The starting design was a 65-residue, three-helix minibinder set against hydroxysteroid dehydrogenase-like protein 2 from Bacteroidota.

Target sequence: MNVREFLMDLPSKISPEAIEGKESLFHFLISGEEGGNFTARIKDGKAEVIEGLEDEPKCVIKTSDSVFSKILSGKQNPQMAVFTGKLKISNLSEMMKFAKVLGLM

Starting binder: MTLEEKIEEAFRMAEEMIENGDDEGEDAYDTFRSYIESAKDDEDKRLMIALVEEAVEEKKREREQ

Structure prediction before any mutation:
């Protein structure tokens, strides 16, 4: 599954219980030919993902298409990717609240 | 351990990577320093430290396999 396909399909995979009572907004800045810019919005027990950057994010996630793809396939440890600077996260506390639903844990 | 002691320990983990010839060690050191310098509060620092501890522990498991 490529990065775009994974992100655009996220709303269909997130259980309402996992995000109940939570609100957040993420920007994904994925470099590379297979990347793109995405906005993930979590509100009112629902998730939405669109292409492009909208609104003010609580957290910006920046990486390459190859690094993100390796994380999703289990070939790259995401904690080591953050530690070594391959996965840049502007707000760790916000990311950790949603890490599992975002596929980063 | 105090927050300051945990920060020092995380820097030592990156330094150990450098000493062992790990080519990602300098990137890890610089990344952690930048994160701690820009953290909003102590909770963000603790989260980064926990992330570093998990990354180092996973790296150890990979070597043993």
């Amino acid at each position: 599954m490529n990065v775009r396909e994974f992100l655009m399909d996220l709303p269909s995979k997130i259980s309402p219980e996992a995000i109940e009572g939570k609100e957040s907004l993420f920007h994904f800045l994925i470099s590379g030919e297979e990347g793109g810019n995405f906005t993930a919005r979590i509100k009112d027990g629902k998730a939405e993902v669109i292409e492009g950057l909208e609104d003010e994010p609580k957290c910006v996630i920046k990486t390459s298409d190859s690094v993100f793809s390796k994380i999703l396939s289990g070939k790259q440890n995401p904690q080591m990717a953050v530690f070594t600077g391959k996965l840049k996260i502007s707000n760790l506390s916000e990311m950790m609240k949603f890490a599992k639903v975002l596929g980063l844990m | 351990m105090t927050l300051e002691e945990k920060i020092e320990e995380a820097f030592r983990m990156a330094e150990e990577m450098i000493e062992n010839g790990d080519d990602e060690g300098e990137d890890a050191y610089d990344t952690f320093r930048s994160y701690i310098e820009s953290a909003k509060d102590d909770e963000d620092k603790r989260l980064m430290i926990a992330l570093v501890e998990e990354a180092v522990e996973e790296k150890k498991r990979e070597r043993e396999q």

All structures, and all effects on binding, were computed rather than measured. Below, residues numbered up to 65 are the binder's, and higher numbers are the target's.

All three helices met the target's Phe83, through Ala14, Met17, Ala28, Thr31 and Val52. Helix 2 also reached the backbone of Ile89, while helix 3 lay across Gln79, Met80, Val82 and Leu92. Each mutant was made from, and compared with, the best design so far, called the parent.

## Mutant 1

Y35F/L51Y/V52A/E54D changed Tyr35, hydrogen-bonded to the Ile89 backbone, along with Leu51 on Gln79 and Val82, Val52 on Phe83, and Glu54 on Gln79. It was predicted to bind far worse. Tyr51 reached Met95 and Met96, but Phe35 lost the hydrogen bond, one possible cause among four replacements.

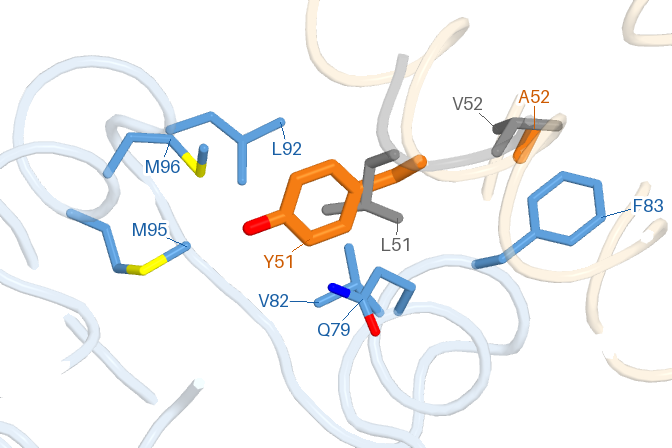
L51Y and V52A near Gln79, Val82, Phe83 and Met96, with old side chains gray, new ones orange and target residues blue. Throughout, dashed lines are the polar contacts of just the one model drawn; the description keeps to bonds found in a majority of the models.

## Mutant 2

M48R replaced a methionine resting on Val82 and Leu92. This was predicted to be severely damaging. No reliable binding arrangement emerged, probably because a charge is costly to bury against two hydrophobic side chains.

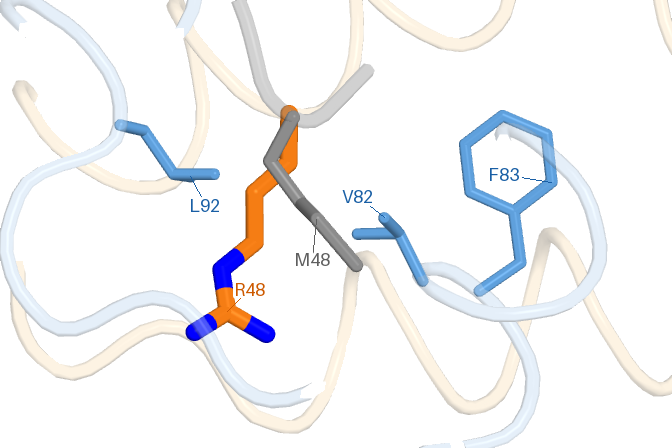
M48R beside Val82, Phe83 and Leu92.

## Mutant 3

A28V/K40I/L47T/A55I altered Ala28 on Phe83, Lys40 near Ser93, Leu47 on Leu92 and Ser93, and Ala55 on Gln79 and Met80. Predicted binding was much worse, and the binder's placement became uncertain. Enlarging two interface alanines may have crowded the target.

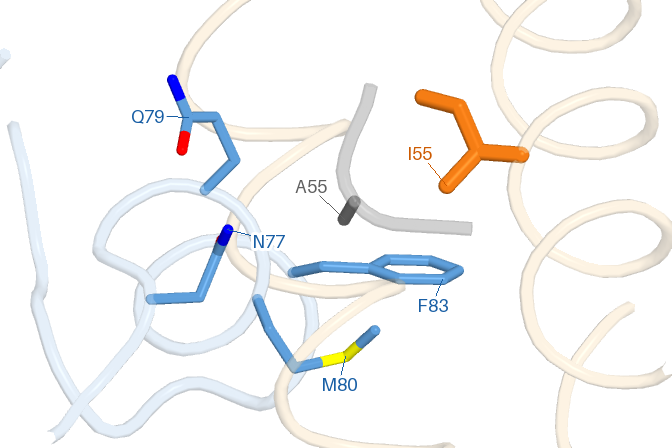
A55I laid onto the parent's pose, with Gln79, Met80 and Phe83.

## Mutant 4

A14P changed a helix 1 alanine touching Phe83. The mutant was predicted to bind worse. Pro14 kept that contact, so the cost probably lay in the helix, where proline cannot donate a backbone hydrogen bond.

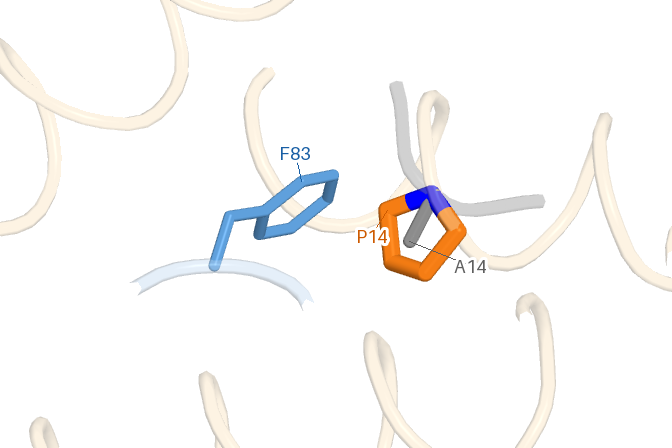
A14P beside Phe83.

## Mutant 5

A14F put an aromatic ring in place of the same alanine facing Phe83. It was predicted to be strongly damaging. Phe14 touched Phe83 and helix 2 gained contacts there, but Thr31, Leu47 and Met48 lost Gly85, Leu92 and Val82, respectively. The ring may have shifted the binder's seating.

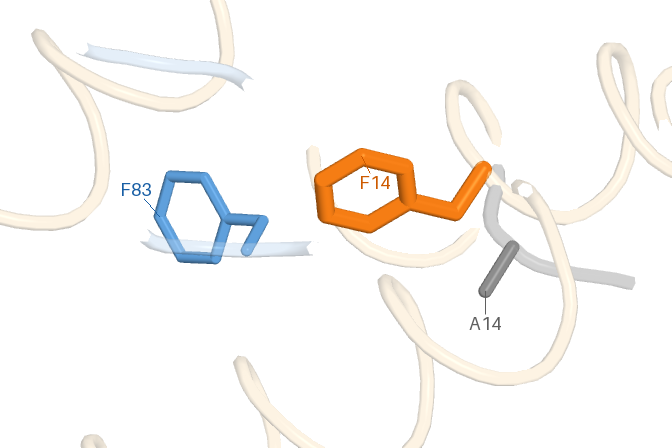
A14F beside Phe83.

## Mutant 6

L47I exchanged the leucine on Leu92 and Ser93 for its isomer. The replacement was predicted to be advantageous and was carried forward. Ile47 kept both partners and added Met96, while Lys40 and Asp44 gained hydrogen bonds to Ser93. Branching nearer the backbone apparently suited this patch.

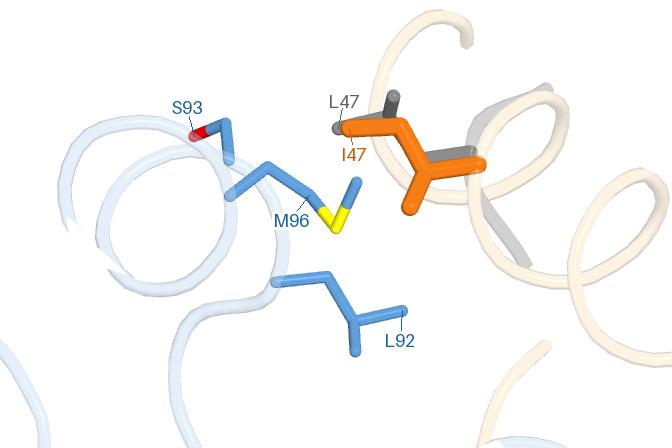
L47I with Leu92, Ser93 and Met96.

## Mutant 7

In D27P/A28G/K40R/E53V, Asp27 had grazed Phe83 and Thr84, Ala28 had touched Phe83, Lys40 had bonded to Ser93, and Glu53 had no consistent partner. The mutant was predicted to bind far worse, with no dependable pose. Adjacent proline and glycine could have destabilized helix 2.

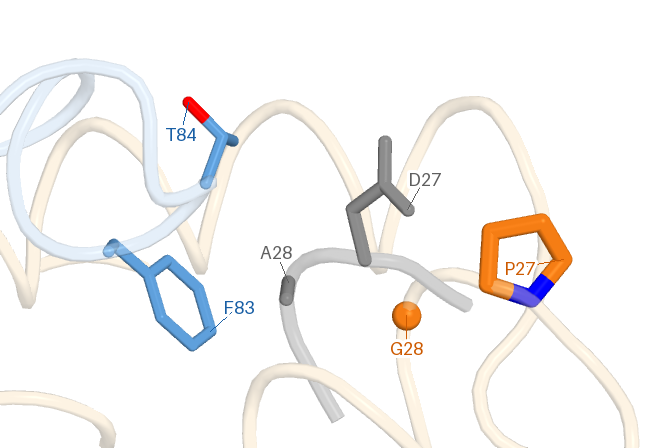
A28G and D27P laid onto the parent's pose, near Phe83 and Thr84.

## Mutant 8

A28V/I47Q/M48I/E54D changed Ala28 on Phe83, Glu54 on Gln79, and the Ile47 and Met48 pair over Leu92. It was predicted to be damaging. Val28 added Met80, but Gln47 only brushed Ser93 and Met96, Ile48 traded Val82 for Phe83, and Ala14 and Met17 lost Phe83. Poorer hydrophobic packing plausibly outweighed the gains.

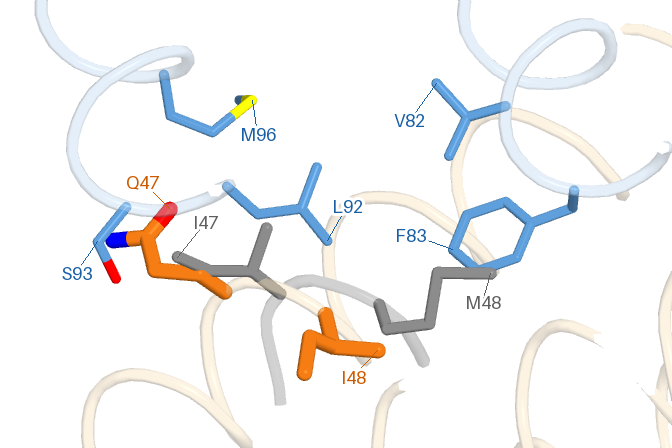
M48I and I47Q with Val82, Phe83, Leu92 and Met96.

## Mutant 9

A14S/D27A/Y35W/D44G replaced Ala14 and Asp27 near Phe83, together with Tyr35 and Asp44, which hydrogen-bonded to Ile89 and Ser93, respectively. Binding was predicted to be much worse. The complex was poorly defined, perhaps because two polar anchors had been removed at once.

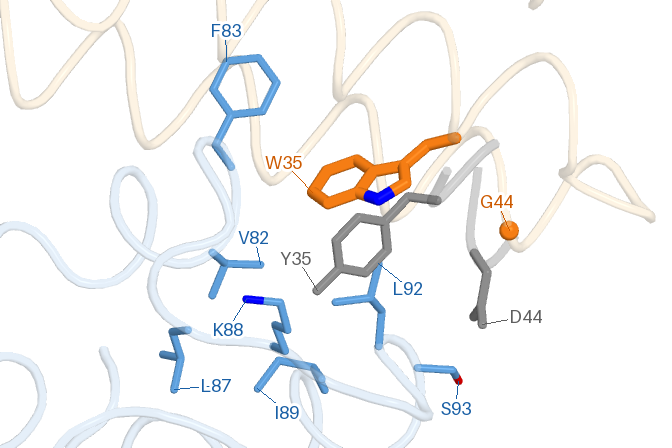
Y35W and D44G near Val82, Ile89, Leu92 and Ser93.

## Mutant 10

E58L replaced a helix 3 glutamate that only skimmed Asn77. It was predicted to be highly damaging. Leu58 found no lasting partner and Leu51 lost Val82, but these small changes do not explain so large an effect.

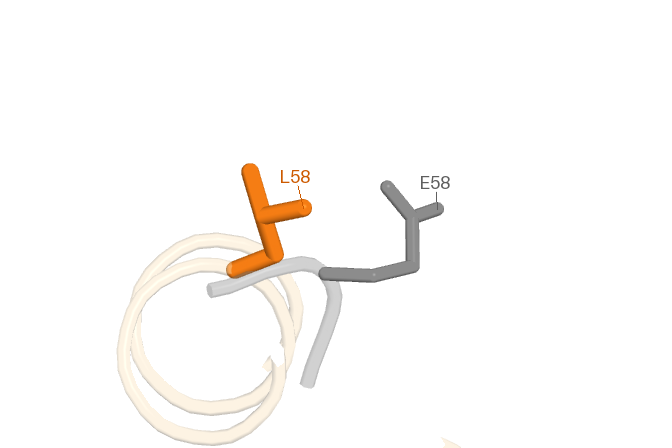
E58L with the parent laid onto the new pose and no target residue close enough to draw.

## Mutant 11

K40R/E43D/A55S altered Lys40 and Glu43 beside Ser93, and Ala55 against Gln79, Met80 and Phe83. The mutant was predicted to bind far worse. Arg40 bonded to both Asn91 and Ser93, but Ser55 lost Phe83 and Asp44 lost its bonds to Ser93. Either loss could have mattered.

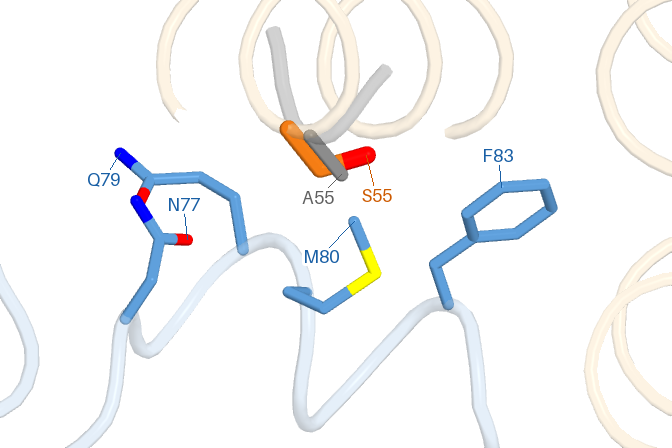
A55S with Asn77, Gln79, Met80 and Phe83.

## Mutant 12

E16Q/E24D/S38A shortened Glu24, which touched Thr84 and formed a salt bridge with Lys86, and changed two residues lacking regular target contacts. It was predicted to bind better and became the parent. Asp24 kept the same partners while Gln16 and Ala38 gained none, so the contacts leave the improvement unexplained.

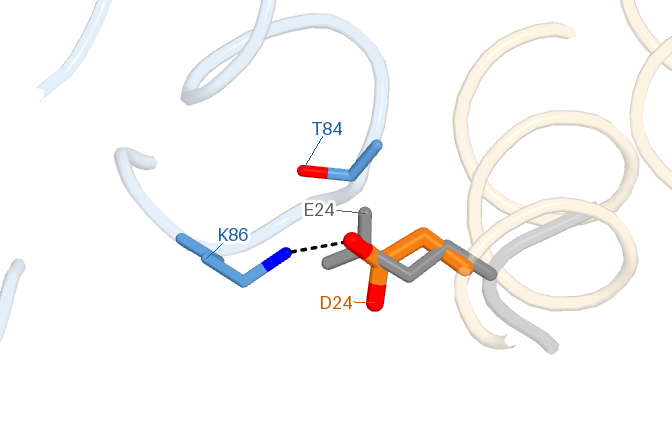
E24D with Thr84 and Lys86.

## Mutant 13

E15R/D27V/A28G/D44A changed Ala28, which lay on Phe83 and Thr84, two aspartates making only glancing contacts, and Glu15, which had no steady partner. The set was predicted to be very damaging, leaving the binder without a trustworthy placement. Glycine may have loosened helix 2 while removing a methyl group from the interface.

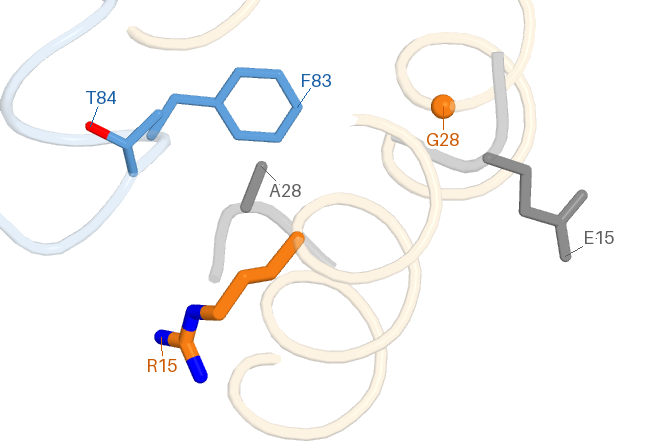
A28G and E15R laid onto the parent's pose, with Phe83 and Thr84.

## Mutant 14

A14I/L51I/V52A/E54N changed Ala14 and Val52 on Phe83, Leu51 on Gln79, Val82 and Met105, and Glu54 on Gln79. It was predicted to be advantageous, and all four replacements were kept. Ile51 held Gln79 and Val82, Asn54 added a hydrogen bond to Gln79, and Tyr35 added one to the Leu87 backbone, although Asp24 lost its salt bridge. Ile14 and Ala52 both touched Phe83, so shrinking one side chain may have made room for enlarging the other. None was tested alone.

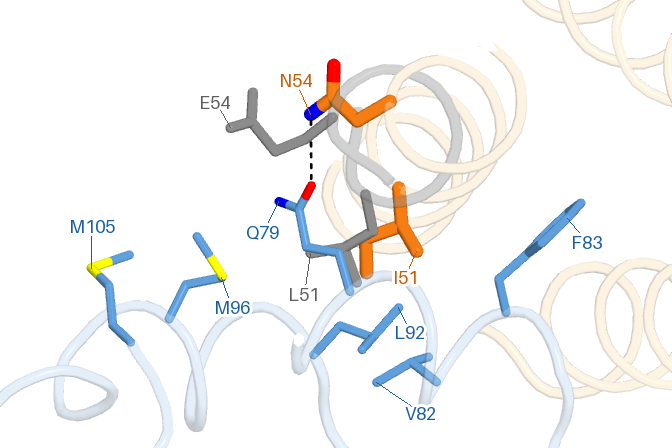
L51I and E54N near Gln79, Val82 and Met105.

## Mutant 15

D24Y/K40Y/N54T/K59W replaced Asp24 on Thr84, Lys40 on Asn91 and Ser93, Asn54 on Gln79, and Lys59 on Met80. Predicted binding was far worse. Tyr24 and Thr54 preserved their contacts, but Tyr40 disengaged, Trp59 hardly reached Met80, and Tyr35 and Asp44 each lost a bond to the target backbone. The bulky rings probably fitted the interface edges poorly.

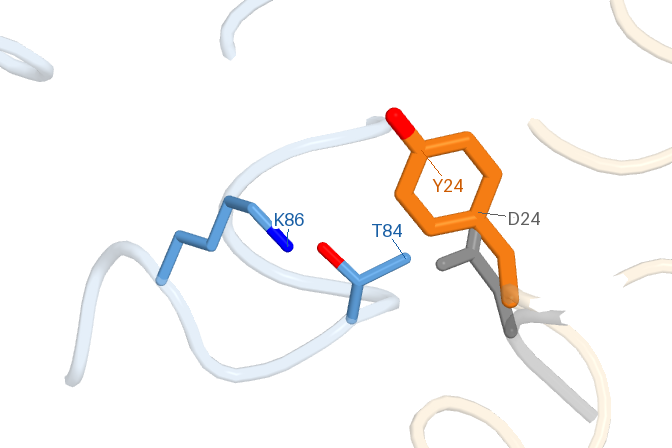
D24Y with Thr84 and Lys86.

## Mutant 16

D24P/D27V/A28T/A52M altered two aspartates near Thr84 and two alanines on Phe83. It was predicted to be severely damaging. All four new residues touched the target, yet Thr31 lost Gly85 and Glu58 lost Met80. Extra bulk around Phe83, or strain from the proline, may have displaced them.

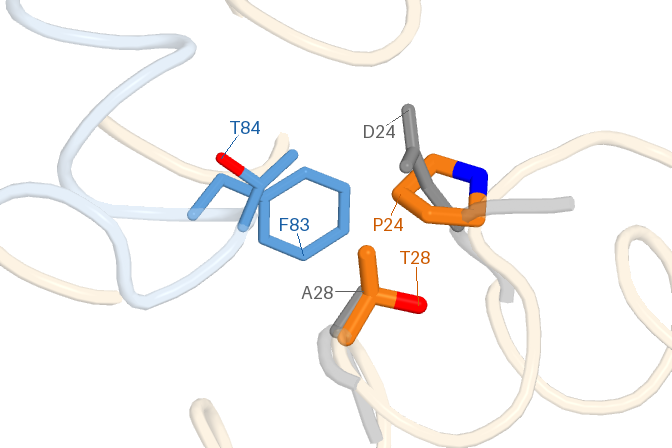
A28T and D24P with Phe83 and Thr84.

## Mutant 17

Y35W/K40S/A55F/V56E changed Tyr35, bonded to the Leu87 and Ile89 backbone, Lys40, bonded to Ser93, and Ala55 and Val56, both against Phe83. The mutant was predicted to bind much worse and could not be placed with confidence. Losing the tyrosine hydroxyl and bringing bulk and charge beside Phe83 were all plausible causes.

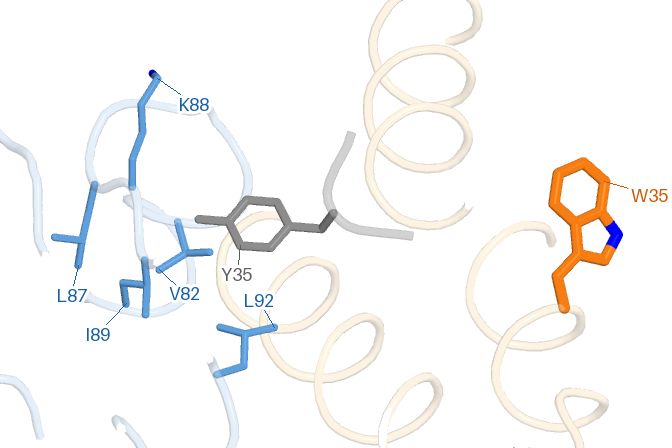
Y35W laid onto the parent's pose, with Val82, Leu87, Ile89 and Leu92.

## The resulting design

Mutant 14 was the best overall, carrying A14I/E16Q/E24D/S38A/L47I/L51I/V52A/E54N. It was predicted to bind far better than the start, with a confidently modelled interface.

Final binder: MTLEEKIEEAFRMIEQMIENGDDDGEDAYDTFRSYIEAAKDDEDKRIMIAIAENAVEEKKREREQ

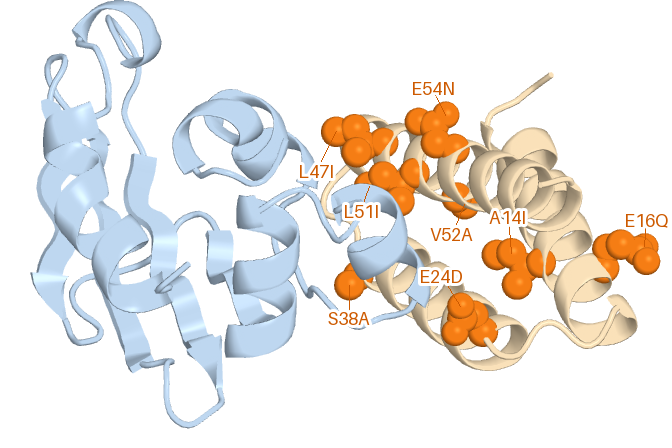
The final complex, with the target pale blue, the binder pale orange and side chains that differ from the start as orange spheres.

The predictions favored a close-fitting hydrophobic pocket for the target's Phe83, lined by Ile14, Met17, Thr31 and Val56, with small alanines at 28, 52 and 55. They also favored nonpolar Ile47, Met48 and Ile51 over the patch formed by Val82, Leu92 and Met96. Of the retained replacements, only L47I was shown to improve predicted binding by itself. Hydrogen bonds surrounded this core: Tyr35 to the Leu87 and Ile89 backbone, Lys40 and Asp44 to Ser93, Asn54 to Gln79, and Glu58 to Asn77.

Single replacements argued against arginine at 48, proline or phenylalanine at 14, and leucine at 58. Less directly, since they came in combinations, the predictions disfavored proline or glycine in helix 2 and every replacement tried at Ala28, Tyr35, Lys40, Asp44 and Ala55.